User: The target is YajA protein from Pseudomonadota: MKSKPTPEQVKAARIAAGLSLKEAADTFGYQLNSWQMKESAGKASRSLSIGEYEYLLLLANQHPEYKIVKK
The starting antibody Fv is: VH: EVHLQQSGPELVKPGASVKMSCKTSGYDFDHNFMHWMKQSHGKSLEWIGGIVPKVDFITYNQKFKVRATLTVGRSSSTAYMDLRSLTSEDSAVYYCVRLSIVKGFAIDVWGAGTTVTVSS VL: DIVLTQSPGSLTVSLGQRATISCRASESLSSSGFTYMHWYQQKPGQSPKLLIYRTSNLAFGIPARFNGSGSGTDFALTINPVEADDVATYFCQQSNLEGSTFGGGTKLEIK

Predicted structure:
């Protein structure tokens, strides 16, 4: 069973995808401060869902099974 | 299929600089973390730094930050490390490596290493 | 920096025996929730190779006689049964985005 990412994994995947914090927040439909919480190891993590993390990995071309291409 | 081809051995004098290369194939160079490691003879490994080629994201181990520079040639899928002001303590094998985010930042691919010998 | 202390420094076993290599971290890896333990094998004259990632997951192509375990500050790599092909030096590593450190290594010999 897949698991939710750690804050460090979210940060690394965002960087690998070439997204700024603002761009990542916009891409996933979050406010900037909400996205920042997903990359912080603070109180009660607001981690990405498994599906959101899978999409981030696809954007970063880091997904173990699939890739995406623009039409 | 994934291959990291490192440049050949270097013999240099103290105070010199060396620039070594790591030509990659078989994976997406632009979006992967490329890191560099040092292994002195008979000793453990030390992390030097890392780079994500497309976004020019660079991190350094503080020990090496003053003397090491990481760059890339994206069109040739090649990573470079420049080490300056070499001393005998810099004699080592230097590895380029790929980190896996999904595997929790484990090193899943290693280059064969570049041997640097600093002789007085 | 998180210091990793491996023990023993060298280990001699007979073919078919169990080998256990210990790696102790200077602070708990689980208290932060974001640093992971990995194990590598380095045969003489070769680059290291990933054996175990995230404490206990076998890397691709690694036989099931390799086993990783542990939590907090205490981690172990177990090889059972030891085969001739296992002559190598073994390293533990803790790793995150901000950097990593390695243990000092354990040299495994047969006989």
């Amino acid at each position: 069973m897949k698991s939710k990412p750690t804050p460090e994994q979210v940060k690394a995947a965002r960087i690998a995808a070439g997204l700024s914090l603002k761009e990542a927040a916009d891409t996933f439909g979050y406010q900037l401060n909400s996205w920042q919480m997903k990359e912080s190891a603070g109180k009660a993590s607001r981690s990405l869902s498994i599906g959101e993390y899978e999409y981030l990995l696809l954007l970063a071309n880091q997904h173990p099974e699939y890739k995406i291409v623009k039409k | 299929e994934v291959h990291l081809q490192q440049s050949g051995p270097e013999l240099v004098k103290p105070g010199a600089s060396v620039k070594m290369s790591c030509k990659t194939s078989g994976y997406d160079f632009d979006h992967n973390f490329m890191h560099w490691m040092k292994q002195s003879h008979g000793k453990s490994l030390e992390w030097i730094g890392g780079i994500v080629p497309k976004v020019d994201f660079i991190t350094y181990n503080q020990k090496f930050k003053v003397r090491a520079t990481l760059t890339v040639g994206r069109s040739s899928s090649t990573a470079y490390m420049d080490l300056r002001s070499l001393t005998s303590e810099d004699s080592a094998v230097y590895y380029c490596v790929r980190l896996s985010i999904v595997k929790g930042f484990a090193i899943d691919v290693w280059g064969a290493g570049t041997t640097v010998t600093v002789s007085s | 920096d998180i210091v990793l202390t491996q023990s023993p420094g060298s280990l001699t076993v007979s073919l078919g025996q169990r080998a256990t290599i210990s790696c102790r971290a200077s602070e708990s890896l689980s208290s932060s929730g974001f640093t992971y333990m990995h194990w590598y094998q380095q045969k003489p004259g070769q680059s290291p190779k990933l054996l175990i990632y995230r404490t206990s997951n076998l890397a691709f192509g690694i036989p099931a006689r390799f086993n990783g375990s542990g939590s907090g500050t205490d981690f172990a790599l177990t090889i059972n049964p030891v085969e001739a092909d296992d002559v190598a030096t073994y390293f533990c590593q803790q790793s995150n985005l901000e950097g990593s450190t390695f243990g000092g290594g354990t040299k495994l010999e047969i006989k």
How does it sit on the target?

Model: Every structure here is predicted, and every binding change is computed rather than measured. Numbering runs sequentially along each chain; antibody residues carry VH or VL, and bare residues are the target's.

VH I101 and VH F105 in CDR-H3 cover the helix around Q9 and A12, joined by VH F33 and VL L97. VH F57 meets I15, CDR-H1 hydrogen-bonds to loop residues N61 and Q62, and VL E98 forms a salt bridge with K11.

User: What do VH N32L, VH I101D and VL L97F do?

Model: They are predicted to be severely damaging, so the parent sequence stays. Originally VH N32 hydrogen-bonds to Q62, VH I101 nestles among Q9, A12, A13 and Q62, and VL L97 touches K11 and A12. The variant cannot be placed reliably. Burying a charge at VH 101 is a plausible cause, though not an isolated one.

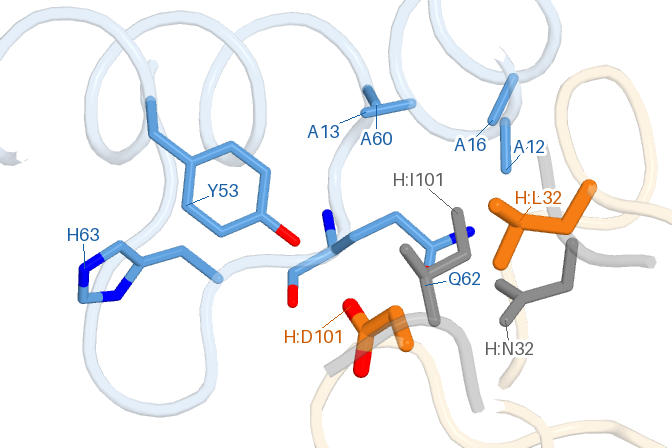
VH I101D and VH N32L overlaid on the earlier pose near A12, A13 and Q62, with old side chains gray, new ones orange and target residues blue. Only one of the repeated predictions is pictured each time, with dashes for its possible hydrogen bonds; only those that persist from model to model count as bonds in the text.

User: What about VH N32R with VL S32N?

Model: This step is predicted to be tolerated, without gain, and is not kept. Arginine hydrogen-bonds to Q62 as asparagine does, while VL 32 has no lasting contact either way.

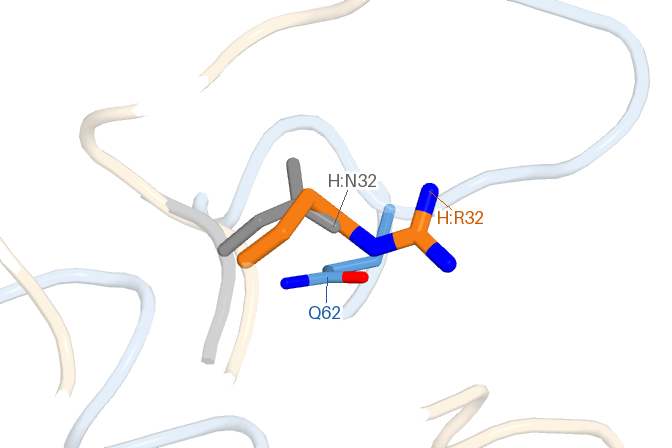
VH N32R beside Q62.

User: And VH N32R with VL F34Y and VL N96M?

Model: The combination is predicted to be advantageous and becomes the parent sequence. VH R32 keeps the Q62 bond, and the CDR-L1 ring at VL 34 shifts from A41 to T6 and P7. VL 96 stays off the target, and VH D28 stops resting against N61. The relocated ring may help, but its effect is not separated from the others.

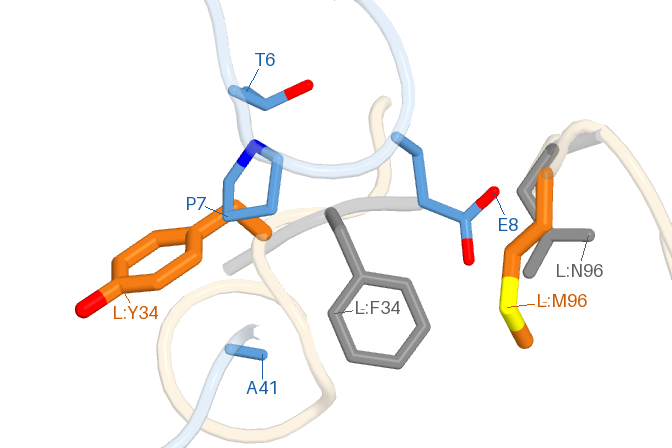
VL F34Y and VL N96M with T6, P7, E8 and A41.

User: What does VH G104F do alone?

Model: It is predicted to be advantageous and is carried forward. Glycine in this CDR-H3 position only grazes Q9, whereas phenylalanine lies against T6 and Q9, probably covering surface left open at the start of the helix. VH D28 also settles back against N61.

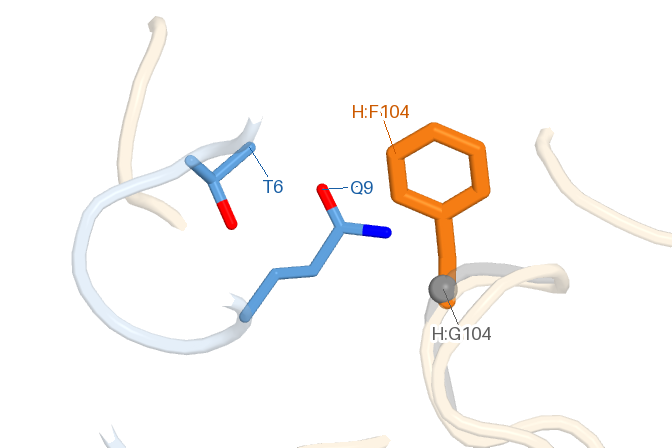
VH G104F beside T6 and Q9.

User: How about VH F57Y, VH K103L and VL S30E?

Model: Together they are predicted to be advantageous, and all enter the parent sequence. The contacts do not explain why. Either ring at VH 57 meets I15, the other two positions have no stable contact before or after, and the salt bridge from VL E98 to K11 disappears.

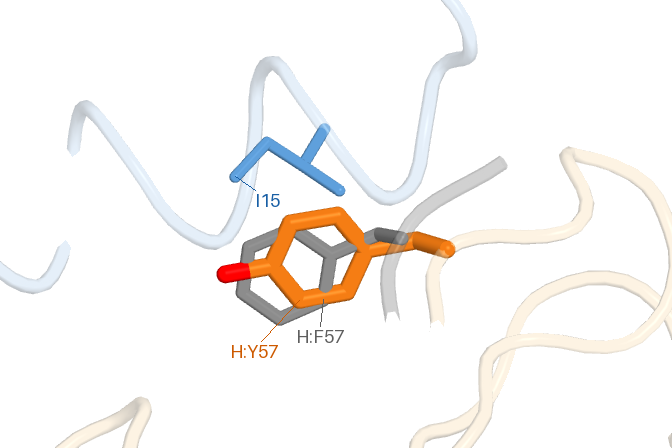
VH F57Y beside I15.

User: And VL S32N by itself?

Model: The prediction is neutral, so serine stays. Neither small polar side chain engages the target consistently from this spot in CDR-L1.

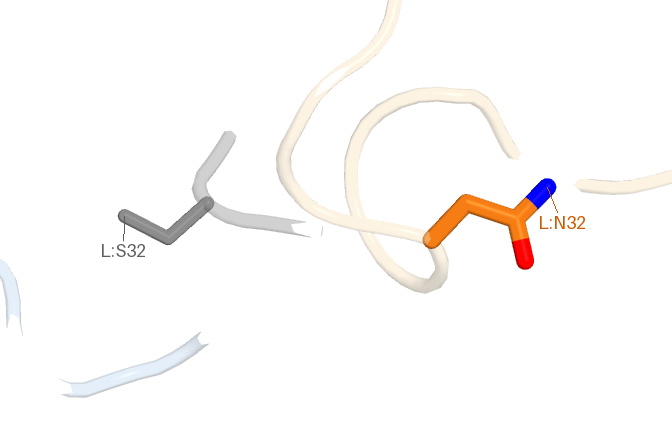
VL S32N, with the old binder overlaid on the new pose and no target residue close enough to draw.

User: What follows from VH D28G, VH H31D and VL L97T?

Model: This step is predicted to be damaging and is dropped. Glycine at VH 28 gives up the hydrogen bond to N61. VH D31 bonds to N61 and retains the backbone bond to Q62, but lacks histidine's contact with A60. Threonine at VL 97 loses leucine's hold on K11 and A12. New CDR-L1 contacts with T6 and E8 apparently cannot make up for these shorter side chains.

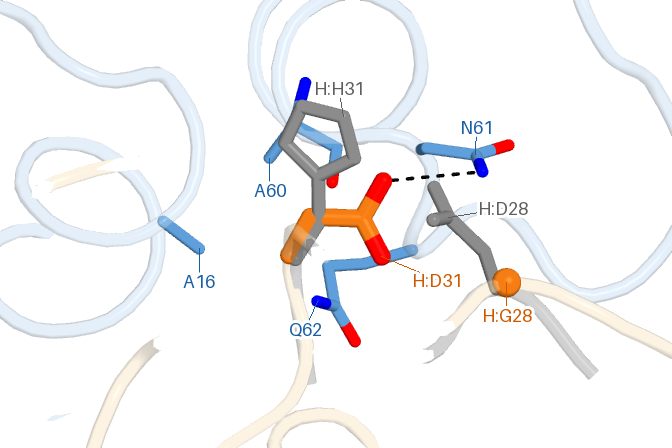
VH H31D and VH D28G near A60, N61 and Q62.

User: What about VH D30L with VL S32N?

Model: They are predicted to be tolerated, with no benefit, and the parent sequence stands. Neither position holds the target before or after, though VH F104 slips away from T6.

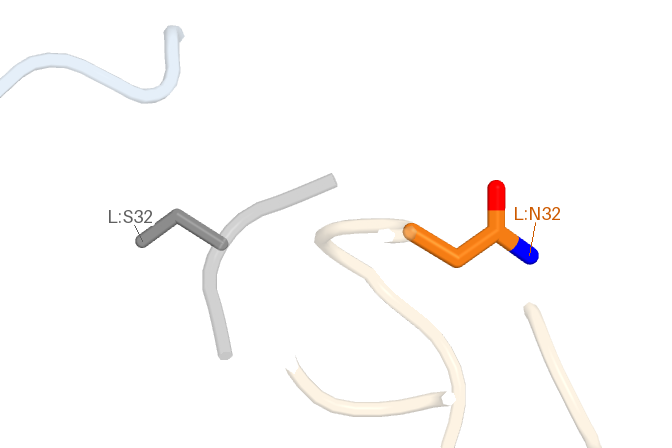
VL S32N, with the old binder superimposed on the new pose and no target residue within drawing range.

User: What if VH F104G restores the glycine?

Model: The reversal is predicted to be damaging, so phenylalanine remains. Packing against T6 and Q9 shrinks to a faint touch on Q9, and VL Y36 loses a hydrogen bond to T6, although VL Y34 gains contact there. This mutation again points to the value of the ring.

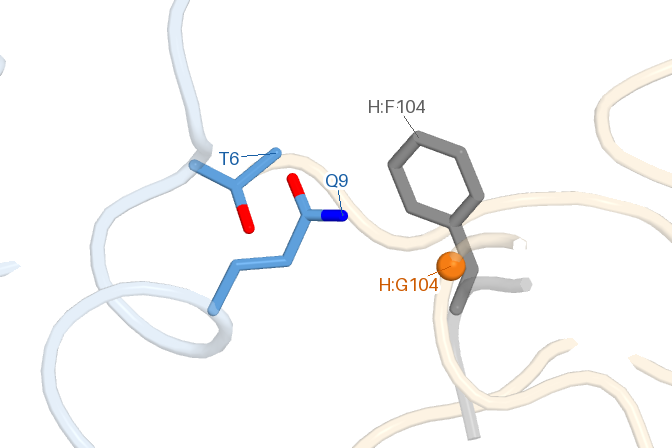
VH F104G beside T6 and Q9.

User: And VL S32N with VL T55I?

Model: Predicted binding is essentially unchanged, and neither is kept. VL 32 goes from no regular contact to brushing A41 and G42, while VL 55 in CDR-L2 stays uninvolved. Elsewhere, VL Y36 gains packing against E8 and VL L97 lets go of K11.

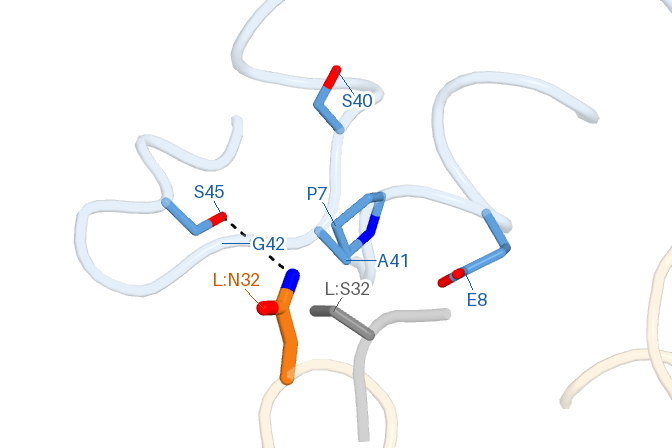
VL S32N near P7, E8, A41 and G42.

User: How do VL M37L and VL T55I fare?

Model: The pair is predicted to be tolerated but no improvement, leaving the parent sequence as it is. Old and new residues alike lack a persistent target contact, which probably explains the indifference.

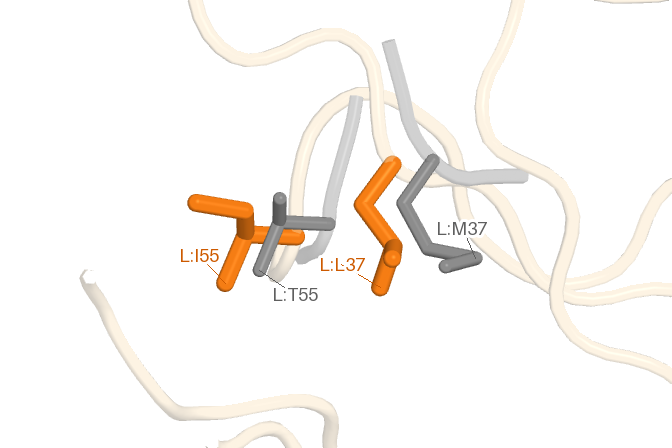
VL M37L and VL T55I, with no target residue near enough to show.

User: What about VL Y36N with VL L97F?

Model: This step is predicted to be advantageous, and both are adopted. VL N36 surrenders tyrosine's hydrogen bonds to T6 and E8. In CDR-L3, however, VL F97 keeps leucine's contacts with K11 and A12 and reaches E8 and I15 too. A broad ring spanning successive helix turns may outweigh the lost bonds. If so, its companions in the first step probably mask that benefit.

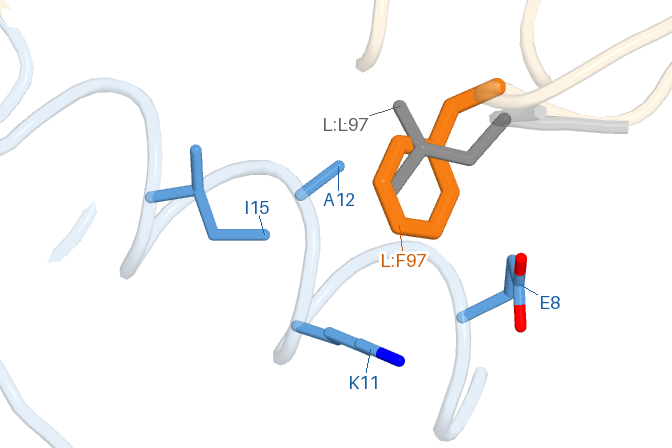
VL L97F against E8, K11, A12 and I15.

User: And VH M34I, VH F104G and VL Y34F?

Model: They are predicted to be damaging and are set aside. Glycine again forfeits the packing on T6 and Q9, VL 34 loses its current contact with E8, and VH R32 no longer leans on Q62. VH 34 stays outside the interface. VH F104G likely contributes, given its effect alone.

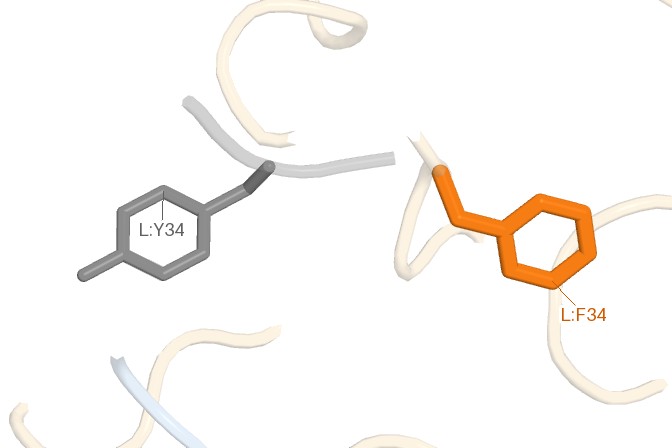
VL Y34F, with the old binder overlaid on the new pose and no target residue close enough to show.

User: What do VH I101L and VH F104L do?

Model: They are predicted to be strongly damaging, so the parent sequence holds. VH L101 still touches A12, A13 and Q62 but loses both packing and the backbone bond with Q9. VH L104 keeps Q9 but misses T6. The VH R32 bond to Q62 also goes, while contacts appear at I15 and G18. Shape seems to matter here beyond hydrophobicity.

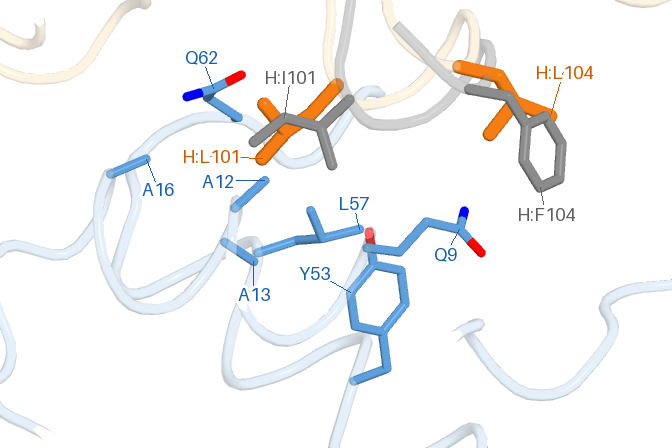
VH I101L and VH F104L near Q9, A12, A13 and Q62.

User: How about VH F33H, VH I101P and VH F104Y?

Model: This set is predicted to be highly damaging and is not retained. VH P101 preserves the backbone bond to Q9 but none of isoleucine's packing. VH H33 trades contact with A12 for a bond to Q62, while VH R32 loses its own. VH Y104 still covers T6 and Q9 and adds a bond to S3, so the lost packing around A12 is the likelier cause.

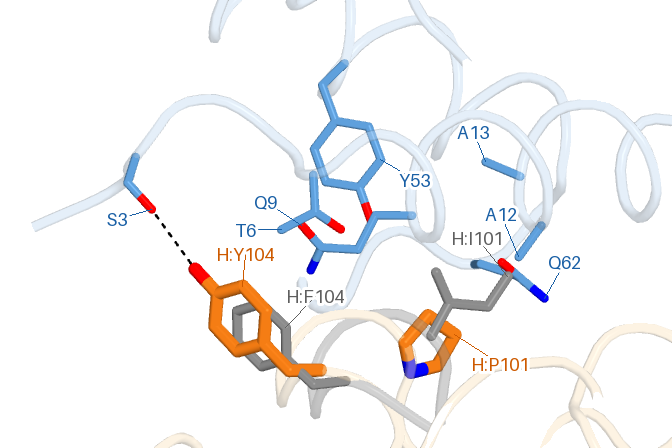
VH I101P and VH F104Y near S3, T6, Q9, A12 and Q62.

User: Which design comes out best, and what does this target want?

Model: The best is the parent sequence formed by adding VL Y36N and VL L97F: VH: EVHLQQSGPELVKPGASVKMSCKTSGYDFDHRFMHWMKQSHGKSLEWIGGIVPKVDYITYNQKFKVRATLTVGRSSSTAYMDLRSLTSEDSAVYYCVRLSIVLFFAIDVWGAGTTVTVSS VL: DIVLTQSPGSLTVSLGQRATISCRASESLESSGYTNMHWYQQKPGQSPKLLIYRTSNLAFGIPARFNGSGSGTDFALTINPVEADDVATYFCQQSMFEGSTFGGGTKLEIK

It also carries VH N32R, VH F57Y, VH K103L, VH G104F, VL S30E, VL F34Y and VL N96M. It is predicted to bind far better than the start, with a confidently modelled interface.

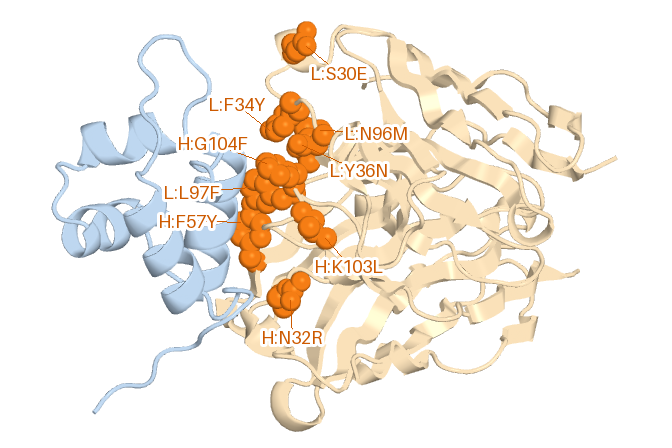
The whole final complex, with the target pale blue, the binder pale orange and side chains that differ from the start as orange spheres.

The predictions favor hydrophobic coverage from T6 along the helix to I15. Phenylalanine at VH 104 has the clearest support, while isoleucine at VH 101 and phenylalanine at VL 97 are supported only by combined mutations. Aromatics at VH 33, VH 57, VH 105 and VL 34 complete that surface, and VH V102 meets L57. Alongside it, polar VH D28, VH H31 and VH R32 hydrogen-bond to N61 and Q62.

They disfavor glycine at VH 104, combinations putting aspartate, leucine or proline at VH 101, and shortening VH 28, VH 31 and VL 97 together. Steps confined to positions without stable target contacts make little predicted difference.